# Changing a nanobody against a DUF5675 protein

The target is a DUF5675 domain-containing protein from Gammaproteobacteria.

Target sequence: MLTLYRKYFPDRTESELTMPDGTKICFLERPDLNNIPFKSCIPEGVYIVDRDYTGQHQFYRLRDVEGRTDIEIHLANYVHQLAGCLAPCMKIVDGVGINSEAAMDILLEWFGDSSWILEITHELD

Starting nanobody, numbered sequentially along the chain: QVQLVQSGGGLVQAGGSLRLSCAASVRLSSLVVIGWYRQAPGKQRELVADIRLSDRLFYADSGKGRFTISRDNAKNTVYLQMNRLKPEDTAVYYCHAIFQEGGPSEAWGQGTQVTVSS

A model of the two together, with the target as the first chain:
């Protein structure tokens, strides 16, 4: 199980995932607006992530997100490109994701066609 | 194949307490996460509390400070202690687990009705 640690901002959510070898990937998400479809990031929790060959972007999809459909992990650089999906990137600068393709290539190398488990949480003070 | 068998629940007055139980057919240490969801009539199912393989506990805001999740490893059982119950806690409560056997899988308990009268 990999753990995604969120930081919440008024206009976005920025997260960090550490791969088993210590490699760090950031994620860009929408702000937390109580799981409102198309506007909010998804609820914190533990999700199964499947390889997705049927979606528009064909990378990864989160299984059974409560109150949501088509929650993907896909390429994006800007929050407005996300309808609640998660965009991997190598770093985030002023709310903009950098090098989303390289970050996705790391996920594809680790997981390929296999399903995996993702915990989404925030750090406690 | 993981099976989750629930017990407990029922009718209680507001301010009362209930303890829900969920017995797993496997050792709890083999699960990635085990916990409780609830679904009230006409509402979406929501996470209430869980225990993660890292022993991290999670509590949703709706029950934080009133609900306590715990486990008995010898009995392969997880408990949800619900105190100071409110009418808005009325729902069907489902035990849920995620586990890894070849690949990620999940199991659901049969559901237990909790009804809190005002």
């Amino acid at each position: 199980m990999l753990t995604l640690y969120r930081k919440y901002f008024p206009d976005r959510t920025e997260s960090e995932l550490t791969m088993p070898d210590g490699t760090k990937i950031c994620f860009l998400e929408r702000p937390d607006l109580n799981n409102i479809p198309f506007k909010s990031c998804i609820p914190e929790g533990v999700y199964i992530v499947d390889r997705d060959y049927t979606g528009q972007h064909q990378f990864y999809r989160l299984r059974d997100v409560e109150g949501r459909t088509d929650i993907e992990i896909h390429l994006a650089n800007y929050v407005h490109q996300l309808a609640g999906c998660l965009a991997p990137c190598m770093k985030i600068v002023d709310g903009v994701g950098i090098n989303s393709e390289a970050a996705m290539d790391i996920l594809l190398e680790w997981f390929g066609d296999s399903s995996w488990i993702l915990e989404i949480t925030h750090e406690l003070d | 194949q993981v099976q989750l068998v629930q017990s407990g629940g029922g009718l209680v007055q507001a301010g009362g307490s209930l303890r829900l139980s969920c017995a797993a057919s496997v050792r709890l240490s083999s699960l990635v996460v085990i916990g409780w969801y609830r679904q009230a009539p006409g509402k979406q199912r929501e996470l209430v509390a869980d225990i993660r393989l890292s022993d991290r506990l999670f509590y949703a805001d709706s029950g934080k400070g009133r609900f306590t999740i715990s486990r008995d490893n010898a009995k392969n059982t997880v408990y949800l202690q619900m105190n100071r119950l409110k009418p808005e806690d009325t729902a069907v409560y489902y035990c849920h687990a995620i586990f890894q056997e070849g690949g990620p899988s999940e199991a659901w308990g049969q559901g237990t009705q909790v009804t809190v009268s005002s």

All structures and binding outcomes here come from computation, not measurement.

## R56->L

What happens when leucine replaces R56 in the binder's CDR2 loop?

Prediction: The change is disfavored, and the starting design remains the template for the next candidate. R56 forms a salt bridge with target E119 and a hydrogen bond to target Y5. Leucine's side chain can do neither and finds no stable partner, which probably explains the decline.

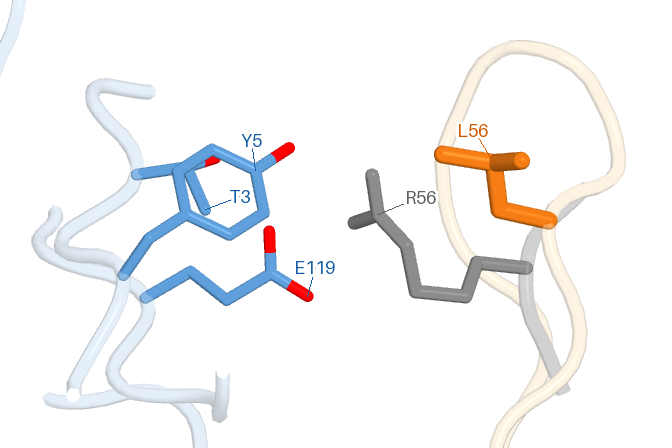
R56->L near target T3, Y5 and E119, with the old side chain gray, the new one orange and target residues blue. Throughout, dashed lines are the polar contacts of just the one model drawn; the text follows the consensus of the predictions, so the two can differ.

## L31->D

How does the binder fare with aspartate in place of L31 in CDR1?

Prediction: It scores below the template. Neither residue contacts the target consistently, so the effect may be indirect. Binder V32 loses its packing against target M1 and I117, and binder R56 its hydrogen bond to target Y5. Binder L53, Q100 and E106 now meet target M1, I117 and I48 respectively, apparently without compensating.

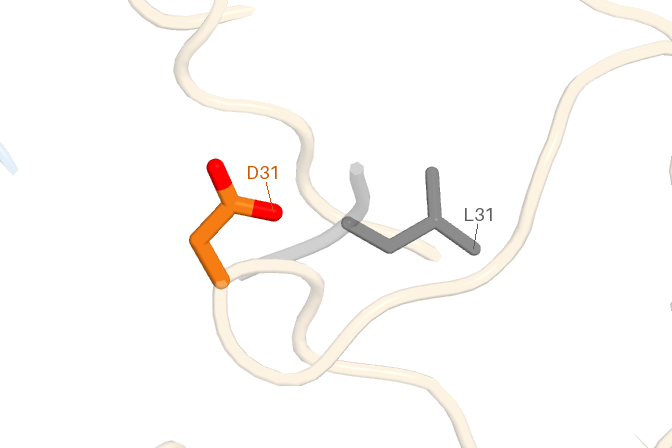
L31->D, with the old binder overlaid on the new pose.

## F58->N

What does exchanging the CDR2 aromatic F58 for asparagine do?

Prediction: The calculation disfavors it. F58 only grazes target E44, and the smaller asparagine makes no lasting contact. Binder Q100 gains packing against target I117, but framework E46 ends up near target E66. Repulsion between these acids, or loss of the ring, could account for the result.

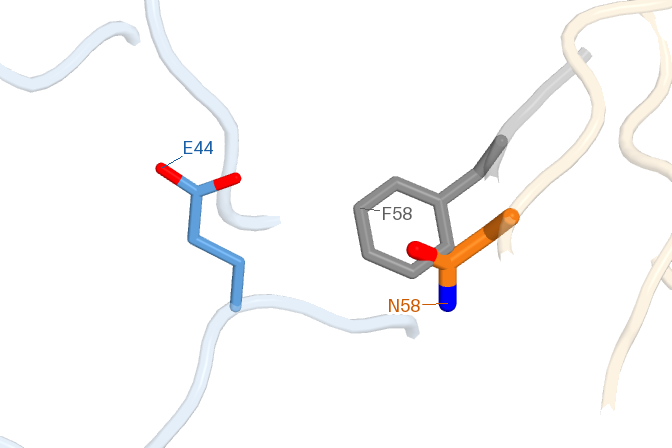
F58->N beside target E44.

## V33->E and P104->M

What follows from combining V33->E in CDR1 with P104->M in CDR3?

Prediction: The pair is strongly disfavored, and no reliable binding arrangement emerges. In the template, V33 rests on target V46, while P104 nestles against target I48, S115, W116 and I117. A charge beside valine could be costly, as could trading a compact ring for a long, flexible chain. The two effects cannot be separated.

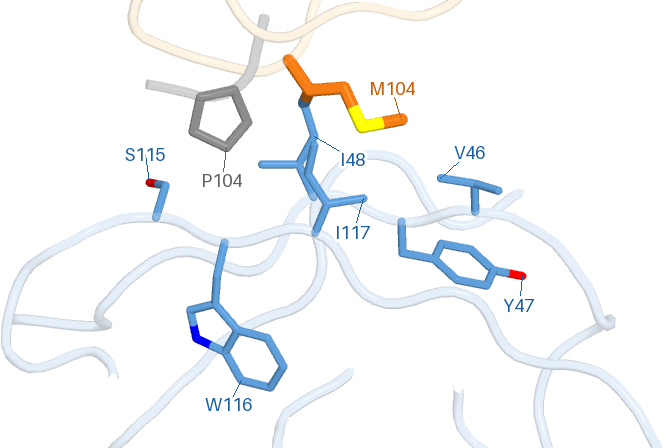
P104->M among target I48, S115, W116 and I117.

## R52->N and I98->V

How do two shorter side chains, R52->N in CDR2 and I98->V in CDR3, affect the binder?

Prediction: This candidate scores far below the template, and its placement is uncertain. R52 lies against target V46 and forms a salt bridge with target E119, while I98 covers target V46, I48 and I117. Asparagine lacks arginine's charge and reach, and valine offers less hydrophobic surface. Either loss could matter.

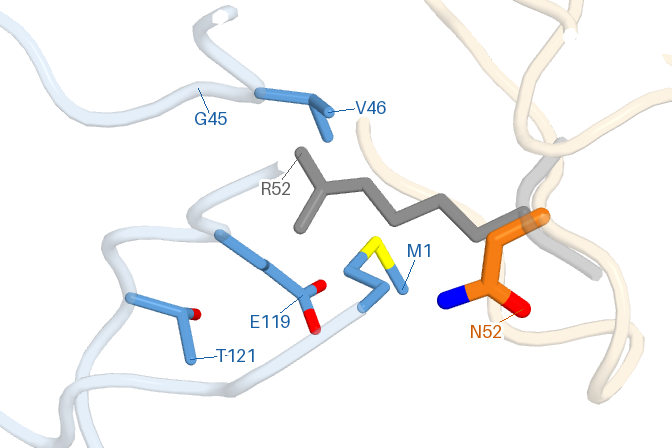
R52->N overlaid on the earlier pose, near target G45, V46 and E119.

## V32->T and R52->Y

Where does a candidate with V32->T in CDR1 and R52->Y in CDR2 stand?

Prediction: It is heavily disfavored, with no well-defined complex. Threonine introduces a hydroxyl where V32 meets the nonpolar target residues M1 and I117. Tyrosine cannot reproduce the salt bridge from R52 to target E119. Both are plausible causes, but neither is tested alone.

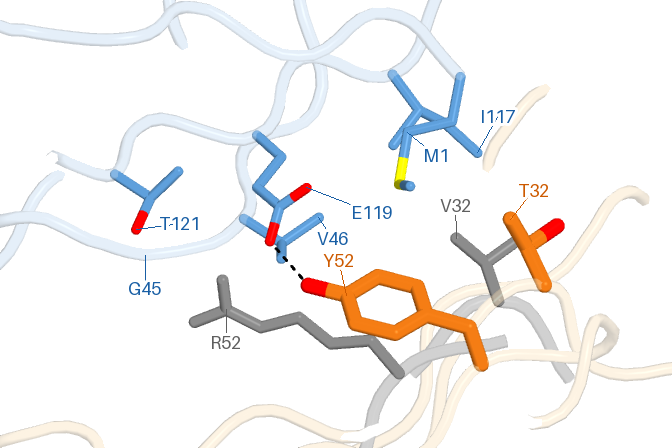
R52->Y and V32->T with target M1, V46, I117 and E119.

## V32->L

What if V32 in CDR1 stays hydrophobic but becomes leucine?

Prediction: The change is predicted to be highly deleterious. Valine fits against target M1 and I117, whereas the leucine candidate cannot be placed with confidence. Hydrophobicity alone seems insufficient: valine's size or its branching near the backbone may matter for the contact or the loop's shape.

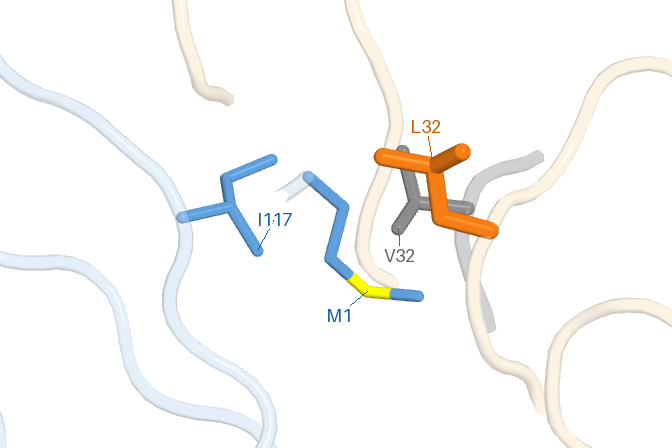
V32->L beside target M1 and I117.

## S105->R

What is the effect of arginine in place of S105 in CDR3?

Prediction: The candidate scores above the template and replaces it. Like serine, arginine only brushes target I48, so its own contacts do not explain the gain. Elsewhere, framework Q44 gains a hydrogen bond to the backbone of target G67. Binder Q100 and E106 settle against target I117 and I48 respectively, while binder I98 leaves target V46. Added positive charge may suit a target surface that includes D64 and E66.

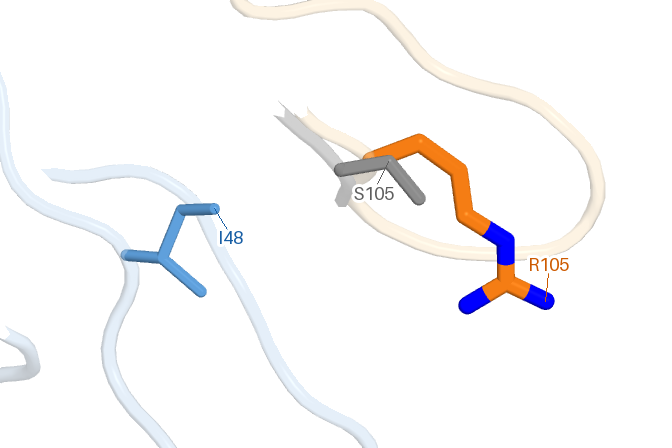
S105->R next to target I48.

## R52->M and P104->Y

How does the new template respond to R52->M in CDR2 plus P104->Y in CDR3?

Prediction: The calculation strongly disfavors the pair and finds no dependable pose. Methionine might preserve some of R52's packing against target G45 and V46, but not its salt bridge with target E119. Tyrosine may be too bulky for proline's place against target I48, S115, W116 and I117. Either change could be responsible.

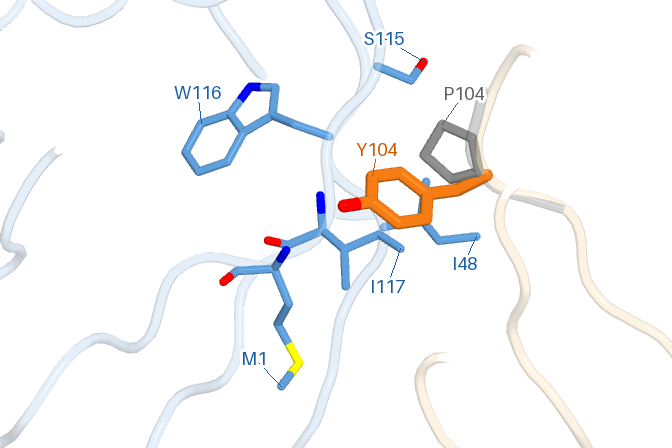
P104->Y overlaid on the earlier pose, near target I48, S115, W116 and I117.

## R56->V and Q100->L

What comes of two hydrophobic replacements, R56->V in CDR2 and Q100->L in CDR3?

Prediction: Together they score far below the template, leaving the binding mode unresolved. Valine removes R56's salt bridge to target E119, echoing R56->L. Q100 lies against target I117, which might seem to suit leucine, but that change's own effect is unknown.

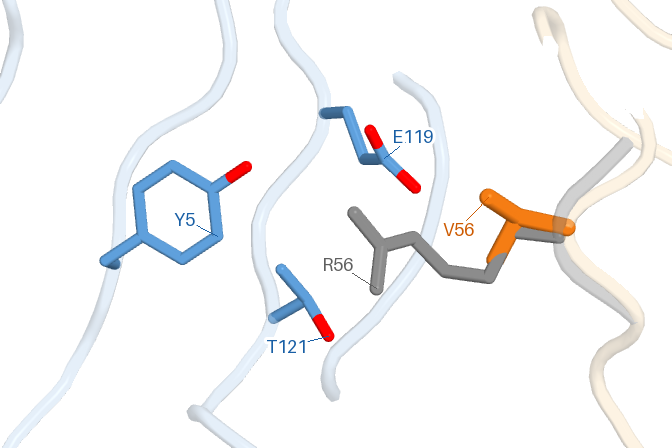
R56->V overlaid on the earlier pose, near target Y5, E119 and T121.

## S54->P and F58->Y

What happens when CDR2 receives both S54->P and F58->Y?

Prediction: The combination is favored, and both changes join R105 in the template. Position 54 has no persistent target contact before or after, though proline may stiffen the loop. Y58 lightly touches target E44, which F58 was not steadily reaching, and offers it a hydroxyl. Binder Q44 and I98 gain packing against target G67 and V46 respectively, while binder E106 loses a salt bridge to target R63. Neither change can take sole credit.

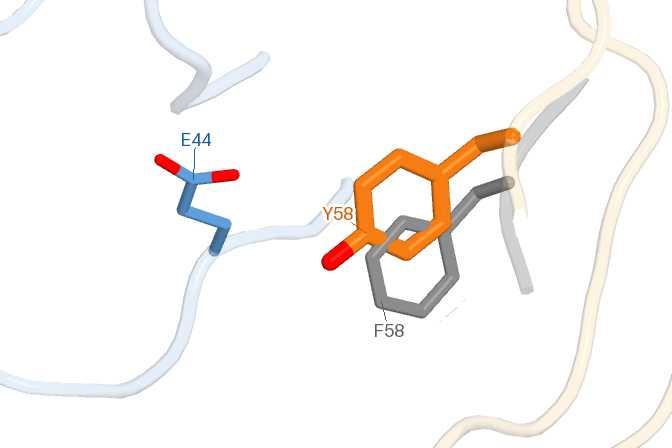
F58->Y beside target E44.

## V33->Y and E106->R

How do V33->Y in CDR1 and the charge reversal E106->R in CDR3 fare together?

Prediction: They are predicted to be severely deleterious, and no convincing complex results. E106 sits near target D64, so removing its negative charge looks chemically reasonable. However, tyrosine may crowd target V46 where V33 fits, or arginine may be repelled by target R63.

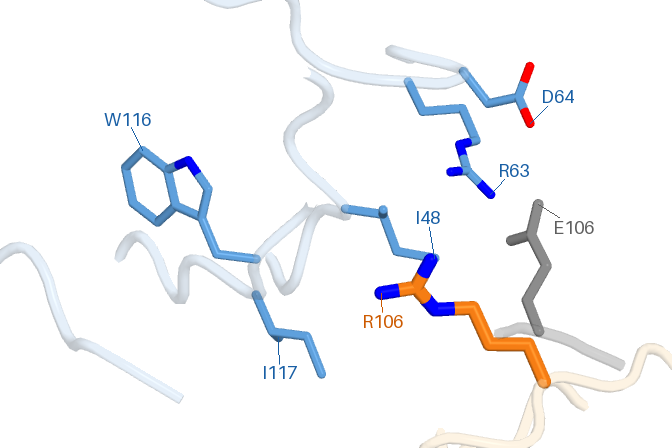
E106->R overlaid on the earlier pose, near target I48, R63 and D64.

## V32->P and R105->L

What results from V32->P in CDR1 alongside R105->L in CDR3?

Prediction: The candidate falls far below the template and has no trustworthy pose. Proline may distort the backbone that presents V32 to target M1 and I117. R105 only skims target I48, but leucine removes a possibly useful charge. The earlier V32->L result makes position 32 a suspect without settling the matter.

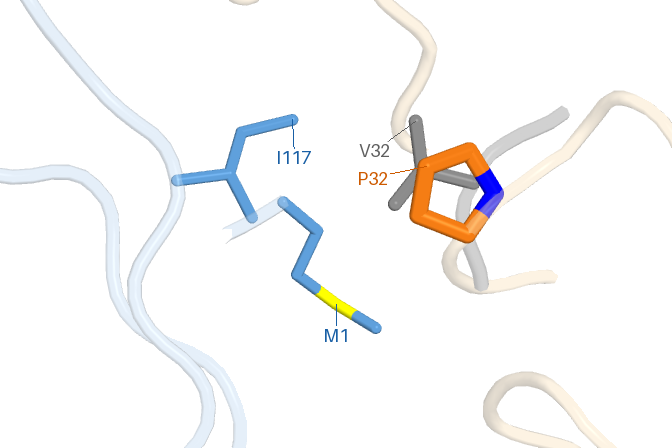
V32->P beside target M1 and I117.

## R105->K and E106->A

What do the adjacent CDR3 changes R105->K and E106->A do?

Prediction: The pair is predicted to be beneficial and is carried into the template. Lysine keeps arginine's positive charge and glancing contact with target I48. Alanine also just reaches target I48 and removes the acid near target D64. Relief of that repulsion is a likely explanation, although no candidate isolates it.

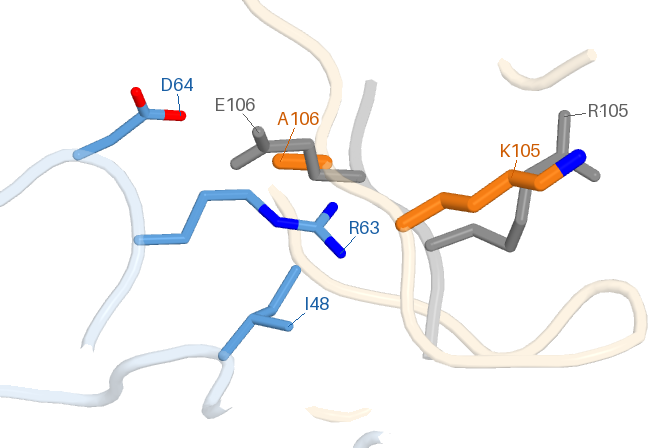
E106->A and R105->K with target I48, R63 and D64.

## Y58->D

How does aspartate compare with Y58 in CDR2?

Prediction: It is strongly disfavored, and the binder's position becomes uncertain. In the current template, Y58 leans against target E44 and hydrogen-bonds to it. Aspartate removes the ring and would bring a negative charge toward that acid. Together with F58->N, this suggests a preference for an aromatic side chain.

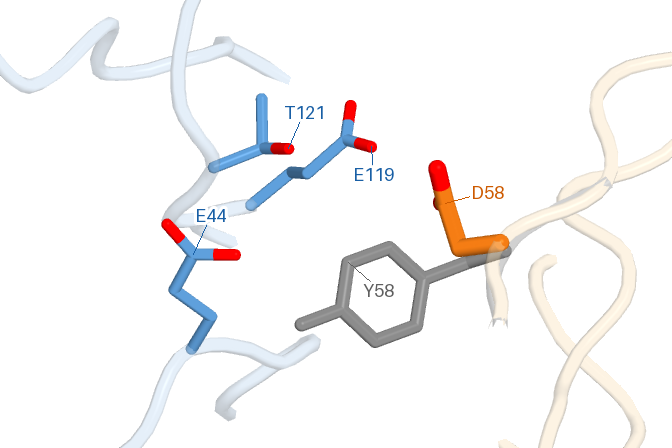
Y58->D overlaid on the earlier pose, near target E44, E119 and T121.

## P54->R and K105->S

What is the outcome of P54->R in CDR2 with K105->S in CDR3?

Prediction: The candidate scores below the template. Position 54 still has no regular partner, and S105 makes only marginal contact with target I48 and R63. Binder L53 gains packing against target M1, but binder Y58 loses its hydrogen bond to target E44. A looser CDR2 or the missing charge at 105 could contribute.

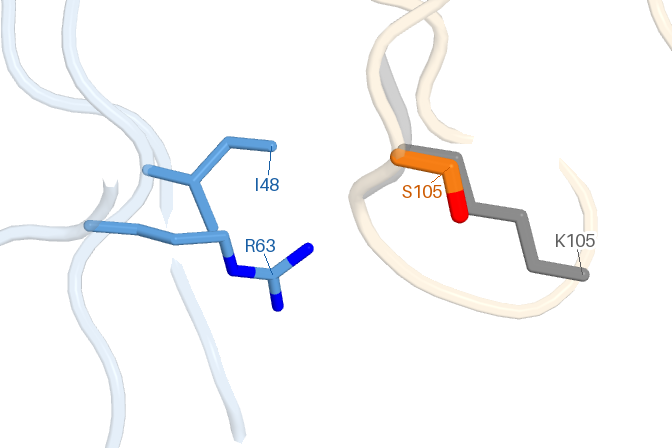
K105->S near target I48 and R63.

## The design with S54->P, F58->Y, S105->K and E106->A

The best design overall scores far above the starting nanobody, and its interface is predicted with confidence.

Final sequence: QVQLVQSGGGLVQAGGSLRLSCAASVRLSSLVVIGWYRQAPGKQRELVADIRLPDRLYYADSGKGRFTISRDNAKNTVYLQMNRLKPEDTAVYYCHAIFQEGGPKAAWGQGTQVTVSS

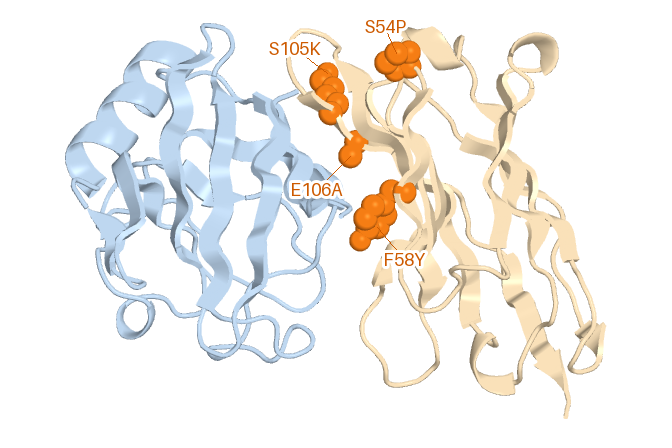
The final complex, with the target pale blue, the binder pale orange and side chains that differ from the start as orange spheres.

## What this target wants from a binder

The predictions favor closely fitting nonpolar side chains over the target's strands. Binder V32 meets target M1 and I117, binder V33 meets target V46, and binder I98 and P104 together cover target V46, I48 and S115 through I117. The evidence is clearest for V32, since the others change only in pairs.

Around this patch, the predictions favor partners for the target's acids: binder R52 and R56 for target E119, and an aromatic at binder position 58, probably best as tyrosine, for target E44. Framework Y37 and R45 meet target E66, and framework Q44 reaches target N35 and G67, though these positions are untested. Proline at binder position 54, a positive charge at 105 and alanine at 106 all appear in favored candidates, perhaps acting through loop shape and charge balance.

The calculations argue against enlarging binder V32, removing either CDR2 arginine, placing aspartate at 31, or putting a short polar or acidic side chain at 58.